Engineer: Which surface of the target, a bacterial ParE-like toxin domain-containing protein, does our antibody Fv cover?

Target: MKSSVTKTFRKRLSELPKSIQEQAVKAYALWKKDPYHPSLQFKRVSQRQPIYSARVTISYRVLGLLESNHIYWYWIGTHDEYDELLKRM

Starting Fv: VH: EVKLEESGGGLVQPGGSMKLSCAASGFTFSNAEMDWVRQSPEKGLEWVAEILIKLLSYATNYAESVKGRFTISRDDSRSVVYLQMNNLKPEDTGIYYCTGNEFGYWGQGTTLTVSS VL: DIVLTQSPASLAVSLGQRATISCRASESVSDLFESPLNWFQQKAGQPPKFLIYAASNLQSGVPARFSGSGSGTDFSLIIHPVEEDDTAVYFCQQDYTEHDTFGGGTKLEIK

Structure prediction before any mutation:
């Protein structure tokens, strides 16, 4: 499964603490090697849309969109922000 | 099959207005960020505008050369993206491409000529 | 905005040989994950076609004779072996900043 990050993701990430930025890099490297590693909790989170989530830390989540066997990581935020986005899906 | 089809180009006088449309099919339009890119012999390929998805509040961004004159918009129910162009200048002349999914999908382009 | 300077402006390469196209960025194109420097092919009368994303990754359906390399400010597109169908203009593009920019293009002709 191919993937890339969007410029929107990069902008959001740059506004987060450096420690979270470093953990996001580690999570992405792990996802590329083993996307179903238990620590990532990589899963589809919408029945109607091909939206996937993964865990960066206990407090931070990322969202990706699947198109043509390629995941575009477009969002990163706190678990509270993530929960609010999922309710509106 | 993915298809993007631009329309609405033509000849217009400086200071005039034109609205471009791009009809999309073959992918989930509402999940794709959409862009306009133009091409001219003098400037080559030049990004013009982007519009994000609903989850990102349909946020927009513009090249400095068109900011304040151009407005990108989208209608997810019809799978169409638009570019409203006002106060057109000869420098805006070129082929306008609709592109989406992080530049993975491109239309054939529609030509805009701004000339007296 | 990040200026992308391509070289050469044009080149002619014999069938089966190697074509190398350079793209230099005015400032580093590198985030924490990758270098968001992309390559596109444009044949006469057609829109651009996406070839390579994040400096070195092939888009689906792109032949393995295309490859990309580089990081920071210096990037290359390599076509080996060159085939007749490769006659086109090649563009680099950066997706690092909010304002995407493209290189000026490199015209490749097959001798």

Analyst: It covers the N-terminal strand and helix, part of a second helix, and neighboring strands and loops. Structures and outcomes alike come from a prediction model and its interface score, with nothing measured in a lab. Numbering is sequential along each chain. Binder residues carry HC or LC, for heavy or light chain; the others are the target's.

Engineer: What does the first trial, HC L52K in CDR-H2, do?

Analyst: It is predicted to be tolerated. Leucine only grazes T8, while lysine hydrogen-bonds to it, and LC D95 gains a salt bridge with K7. Those additions bring no clear benefit, so the starting design remains the incumbent.

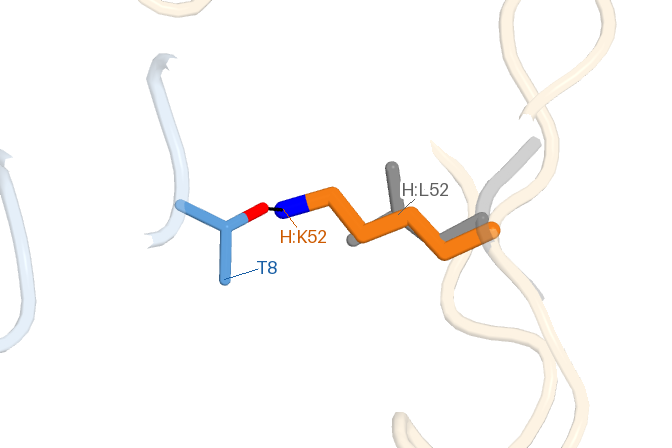
HC L52K beside T8, with the old side chain gray, the new one orange and target residues blue. The close-ups each come from a single predicted structure, whose polar contacts are dashed; a bond that most other predictions lack is treated as absent in the text.

Engineer: And HC E102F, in CDR-H3?

Analyst: It is superior by the score and becomes the incumbent. Both residues rest against T6 and Y72, but an aromatic ring probably suits the tyrosine and threonine's methyl group better than a carboxylate with no charged partner. LC Y96 also comes to lie against R10.

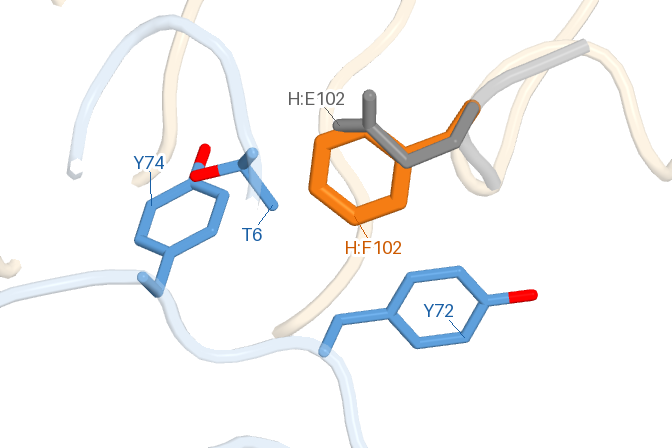
HC E102F with T6, Y72 and Y74.

Engineer: How does HC L56M fare in CDR-H2?

Analyst: The score is essentially unchanged, and the incumbent stays. Leucine contacts T8 and Y74; methionine contacts Y74 and W75, apparently an even trade for a similarly hydrophobic side chain.

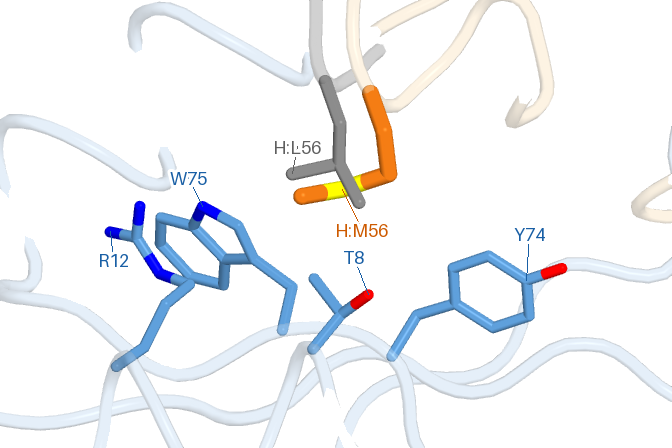
HC L56M with T8, R12, Y74 and W75.

Engineer: What about LC F33L, in CDR-L1?

Analyst: This substitution is predicted to be advantageous and is carried forward. Phenylalanine sits in a hydrophobic patch formed by V5, F9, L13, A24, V25 and Y28. Leucine gives up L13 and A24 but holds the rest. LC E34 gains a salt bridge with R10, while LC D31 and LC D95 loosen their contact with it. The smaller side chain may let the loop settle more comfortably.

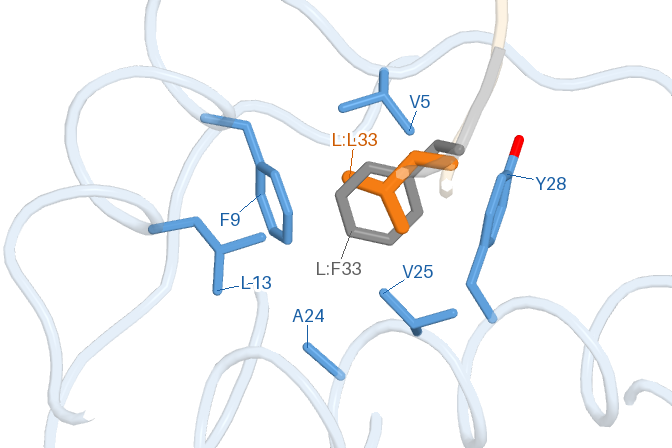
LC F33L among V5, F9, L13, A24, V25 and Y28.

Engineer: Suppose HC F102L is paired with LC E98S in CDR-L3?

Analyst: The pair is inferior by the score and is dropped. Leucine still meets T6 and Y72, though without a ring. Serine retains the backbone hydrogen bond to K7 but loses glutamate's packing and salt bridge with K11. Either substitution could be responsible.

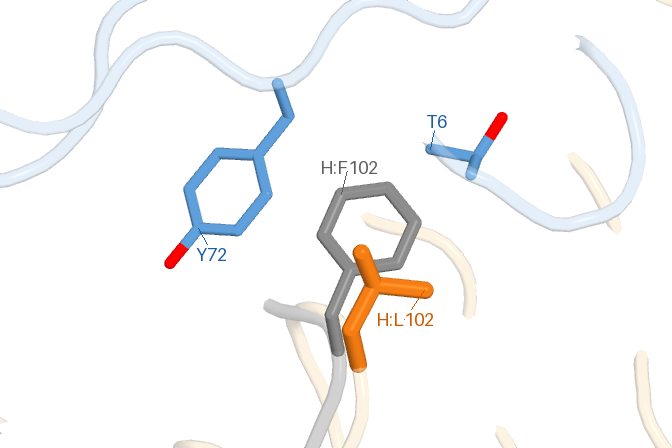
HC F102L with T6 and Y72.

Engineer: What comes of HC I53Y in CDR-H2 with LC L33N?

Analyst: They are predicted to be severely damaging. Tyrosine contacts L65 in place of isoleucine's Y74. Asparagine withdraws from the hydrophobic patch, just brushing V25, and LC E34 loses its hold on V5 and R10. A polar amide seems ill suited to that patch, but the pairing prevents blaming it alone.

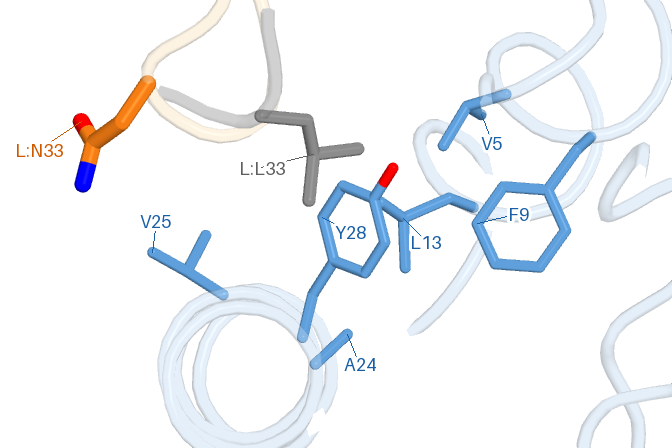
LC L33N with V5, F9, L13, A24, V25 and Y28.

Engineer: What if HC L56M is made on the current incumbent?

Analyst: Again it is predicted to be tolerated, and it is not kept. Methionine adds W75 to the existing Y74 contact, and HC L52 settles against T8, while LC L33 slips off V5. Either hydrophobic residue seems adequate here.

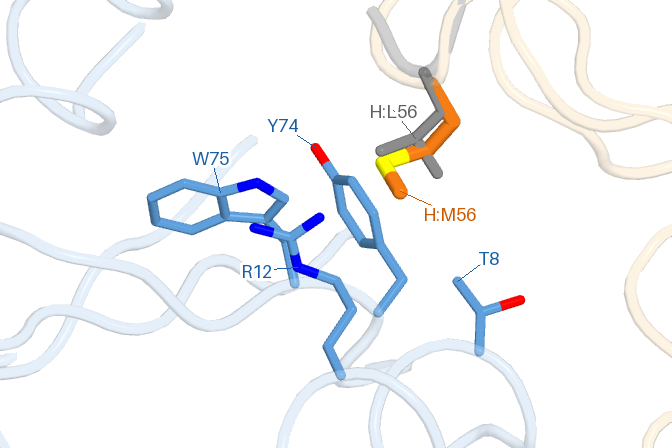
HC L56M near T8, R12, Y74 and W75.

Engineer: How about HC N101T in CDR-H3 with LC D31R in CDR-L1?

Analyst: By the score, that design is inferior. Asparagine lies against E67 and Y72, whereas threonine finds no lasting partner. Arginine touches R10, but puts a like charge where aspartate forms a salt bridge. Both changes are plausible costs.

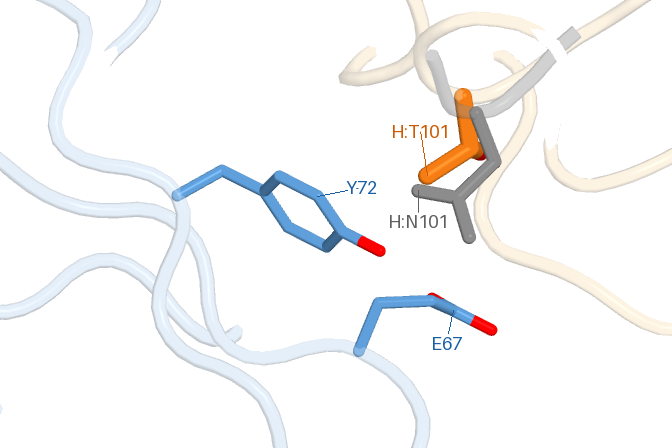
HC N101T with E67 and Y72.

Engineer: And HC G104V, also in CDR-H3?

Analyst: It is neutral by the score, so glycine stays. Glycine has no consistent target contact, and valine only skims Y72, probably too lightly to matter.

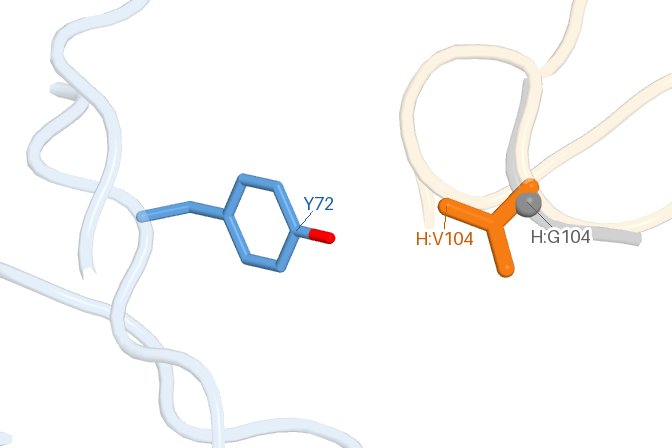
HC G104V beside Y72.

Engineer: What happens with HC L52E?

Analyst: Glutamate is predicted to be tolerated, leaving the incumbent in place. Like lysine earlier, it replaces leucine's faint touch on T8 with a hydrogen bond. Opposite charges giving the same outcome suggest that charge matters little here.

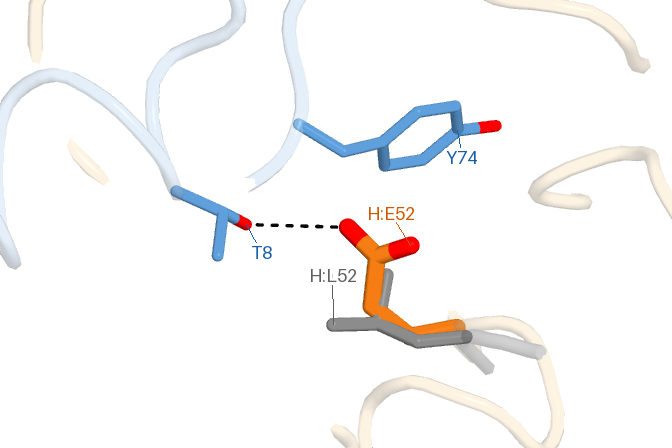
HC L52E with T8 and Y74.

Engineer: What does LC D95N do in CDR-L3?

Analyst: The score hardly moves, and aspartate stays. Both residues sit at the fringe of K7 and R10, so the incumbent apparently draws little from this charge.

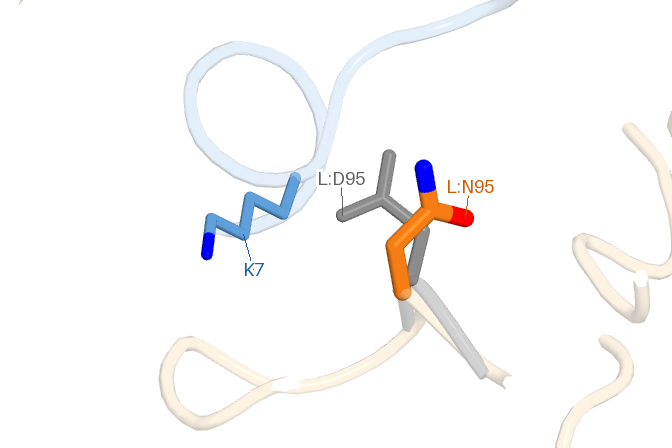
LC D95N beside K7.

Engineer: How does HC N31Y in CDR-H1 do with the framework substitution LC Y53H?

Analyst: This combination is predicted to be damaging. The new tyrosine keeps Q49 and L65 and reaches I51, but lacks asparagine's hydrogen bond to Q49. Histidine retains H70 and lets go of K2, and LC S60 loses its hydrogen bond to K2. The cost could lie at either site.

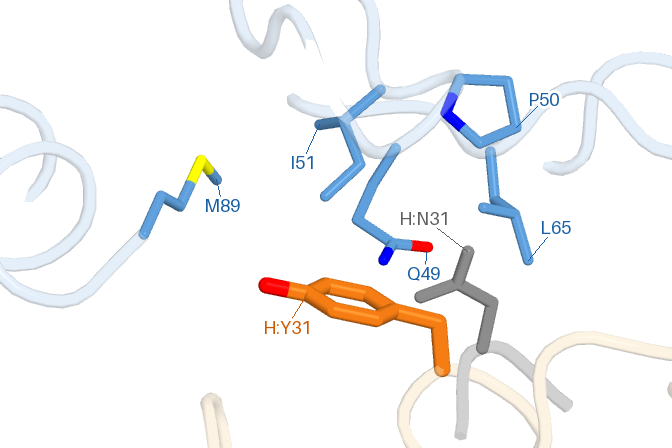
HC N31Y with Q49, P50, I51, L65 and M89.

Engineer: And LC L58I, in CDR-L2?

Analyst: It comes out level by the score and is set aside. A marginal contact with K2 becomes a backbone hydrogen bond, which needs no particular side chain.

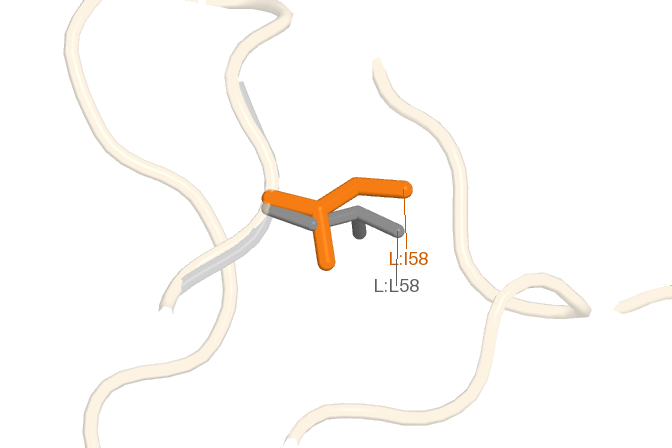
LC L58I, with no target residue close enough to be drawn.

Engineer: What about HC L52I together with LC S60T in CDR-L2?

Analyst: Together they are predicted to be tolerated, and neither is adopted. Isoleucine fits against T8 and Y74 more closely than leucine, to no evident advantage. Threonine preserves serine's hydroxyl and the hydrogen bond to K2.

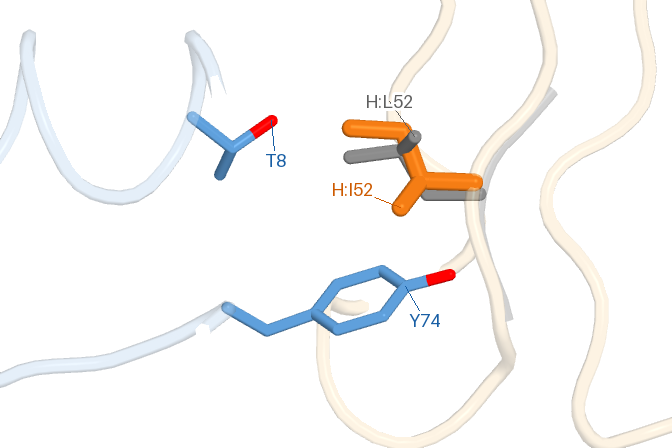
HC L52I with T8 and Y74.

Engineer: What is the effect of LC Y53W with LC S60N?

Analyst: The result is inferior by the score. Tryptophan adds S4 to tyrosine's contacts with K2 and H70, and asparagine still hydrogen-bonds to K2. The contacts do not explain the decline.

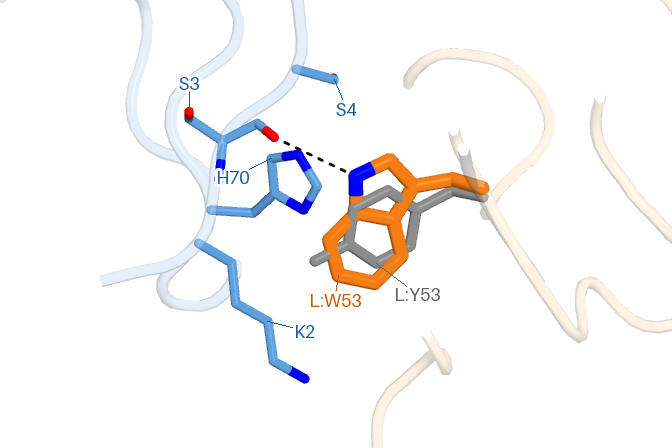
LC Y53W with K2, S3, S4 and H70.

Engineer: And HC L56M combined with LC D31Y?

Analyst: That is far inferior by the score. Methionine contacts T8 and W75 as well as Y74. Tyrosine lies against R10 without aspartate's salt bridge, and LC E34 and LC Y96 lose their interactions with R10 too. Since HC L56M alone is tolerated on this incumbent, LC D31Y is the likely cause, perhaps through both bulk and lost charge.

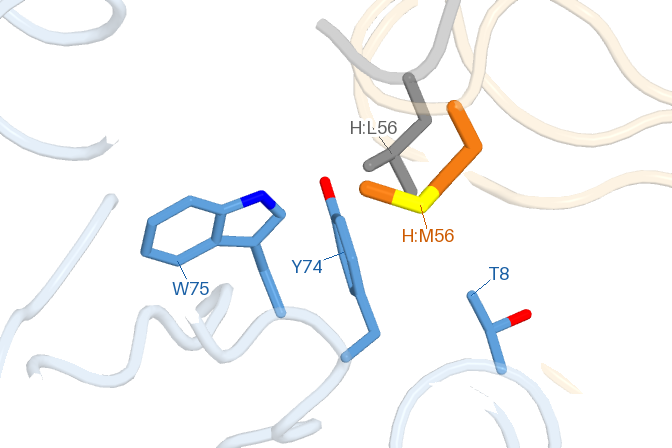
HC L56M with T8, Y74 and W75.

Engineer: What does LC E34L do in CDR-L1?

Analyst: On its own, it is predicted to be severely damaging. Glutamate rests on S4 and V5, hydrogen-bonds to the V5 backbone and forms a salt bridge with R10. Leucine offers only packing against V5 and Y28. Despite the hydrophobic patch next door, this position appears to need polar bonding.

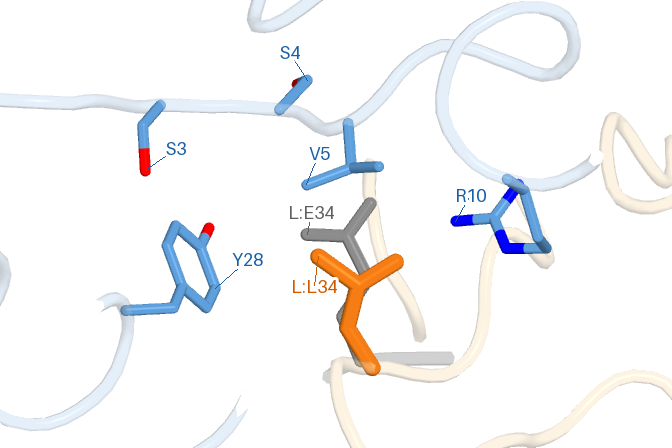
LC E34L with S3, S4, V5, R10 and Y28.

Engineer: How does HC N31S fare with LC P36A in CDR-L1?

Analyst: The pair is predicted to be advantageous and becomes the incumbent. Serine keeps the hydrogen bond to Q49 and packs against P50 instead of Q49 and L65, while HC S30 also bonds to Q49. Alanine has much less contact with R10 than proline, and LC D31 moves in against it. LC E34 trades its R10 salt bridge for a hydrogen bond to Y28, so that bridge seems dispensable. Neither substitution can be credited separately.

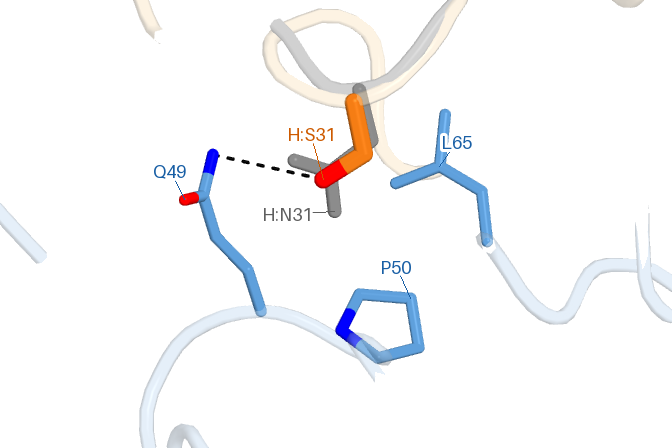
HC N31S with Q49, P50 and L65.

Engineer: Which design is best overall?

Analyst: This one, carrying HC N31S, HC E102F, LC F33L and LC P36A. It is far superior to the start by the score, and its interface is predicted with confidence.

Final Fv: VH: EVKLEESGGGLVQPGGSMKLSCAASGFTFSSAEMDWVRQSPEKGLEWVAEILIKLLSYATNYAESVKGRFTISRDDSRSVVYLQMNNLKPEDTGIYYCTGNFFGYWGQGTTLTVSS VL: DIVLTQSPASLAVSLGQRATISCRASESVSDLLESALNWFQQKAGQPPKFLIYAASNLQSGVPARFSGSGSGTDFSLIIHPVEEDDTAVYFCQQDYTEHDTFGGGTKLEIK

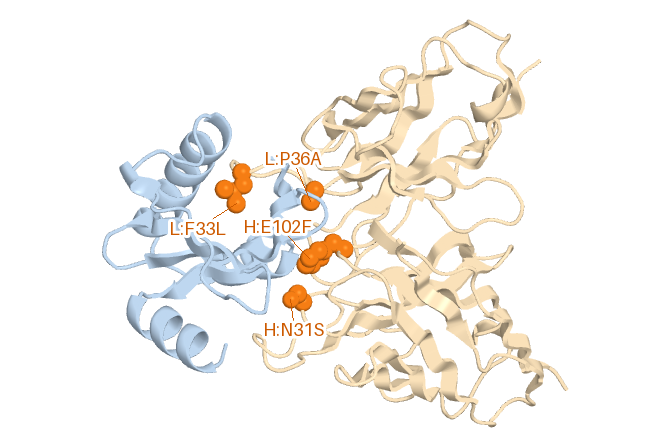
The final complex, with the target pale blue, the binder pale orange and side chains that differ from the start as orange spheres.

Engineer: So what does this target want from a binder?

Analyst: The predictions favor acidic side chains facing its basic helix: LC D31 at R10, HC E50 and LC D100 at K7, and LC E98 at K11, though the evidence is strongest for LC D31. They also favor LC E34 for bonding to the V5 backbone and Y28, leucine at LC 33 in the hydrophobic patch, and phenylalanine at HC 102 against T6 and Y72.

In the modelled interface, hydrophobic HC I53, HC L55 and HC L56 cover Y74, HC N101 meets E67 and Y72, small hydroxyl side chains bond to Q49 and K2, and LC Y53 lies against K2 and H70. HC 52 accepts varied chemistry.

The predictions argue against leucine at LC 34 and against replacing the acid at LC 31 with a bulky or positive residue. From paired substitutions only, they also caution against a polar residue at LC 33 and against replacing LC Y53.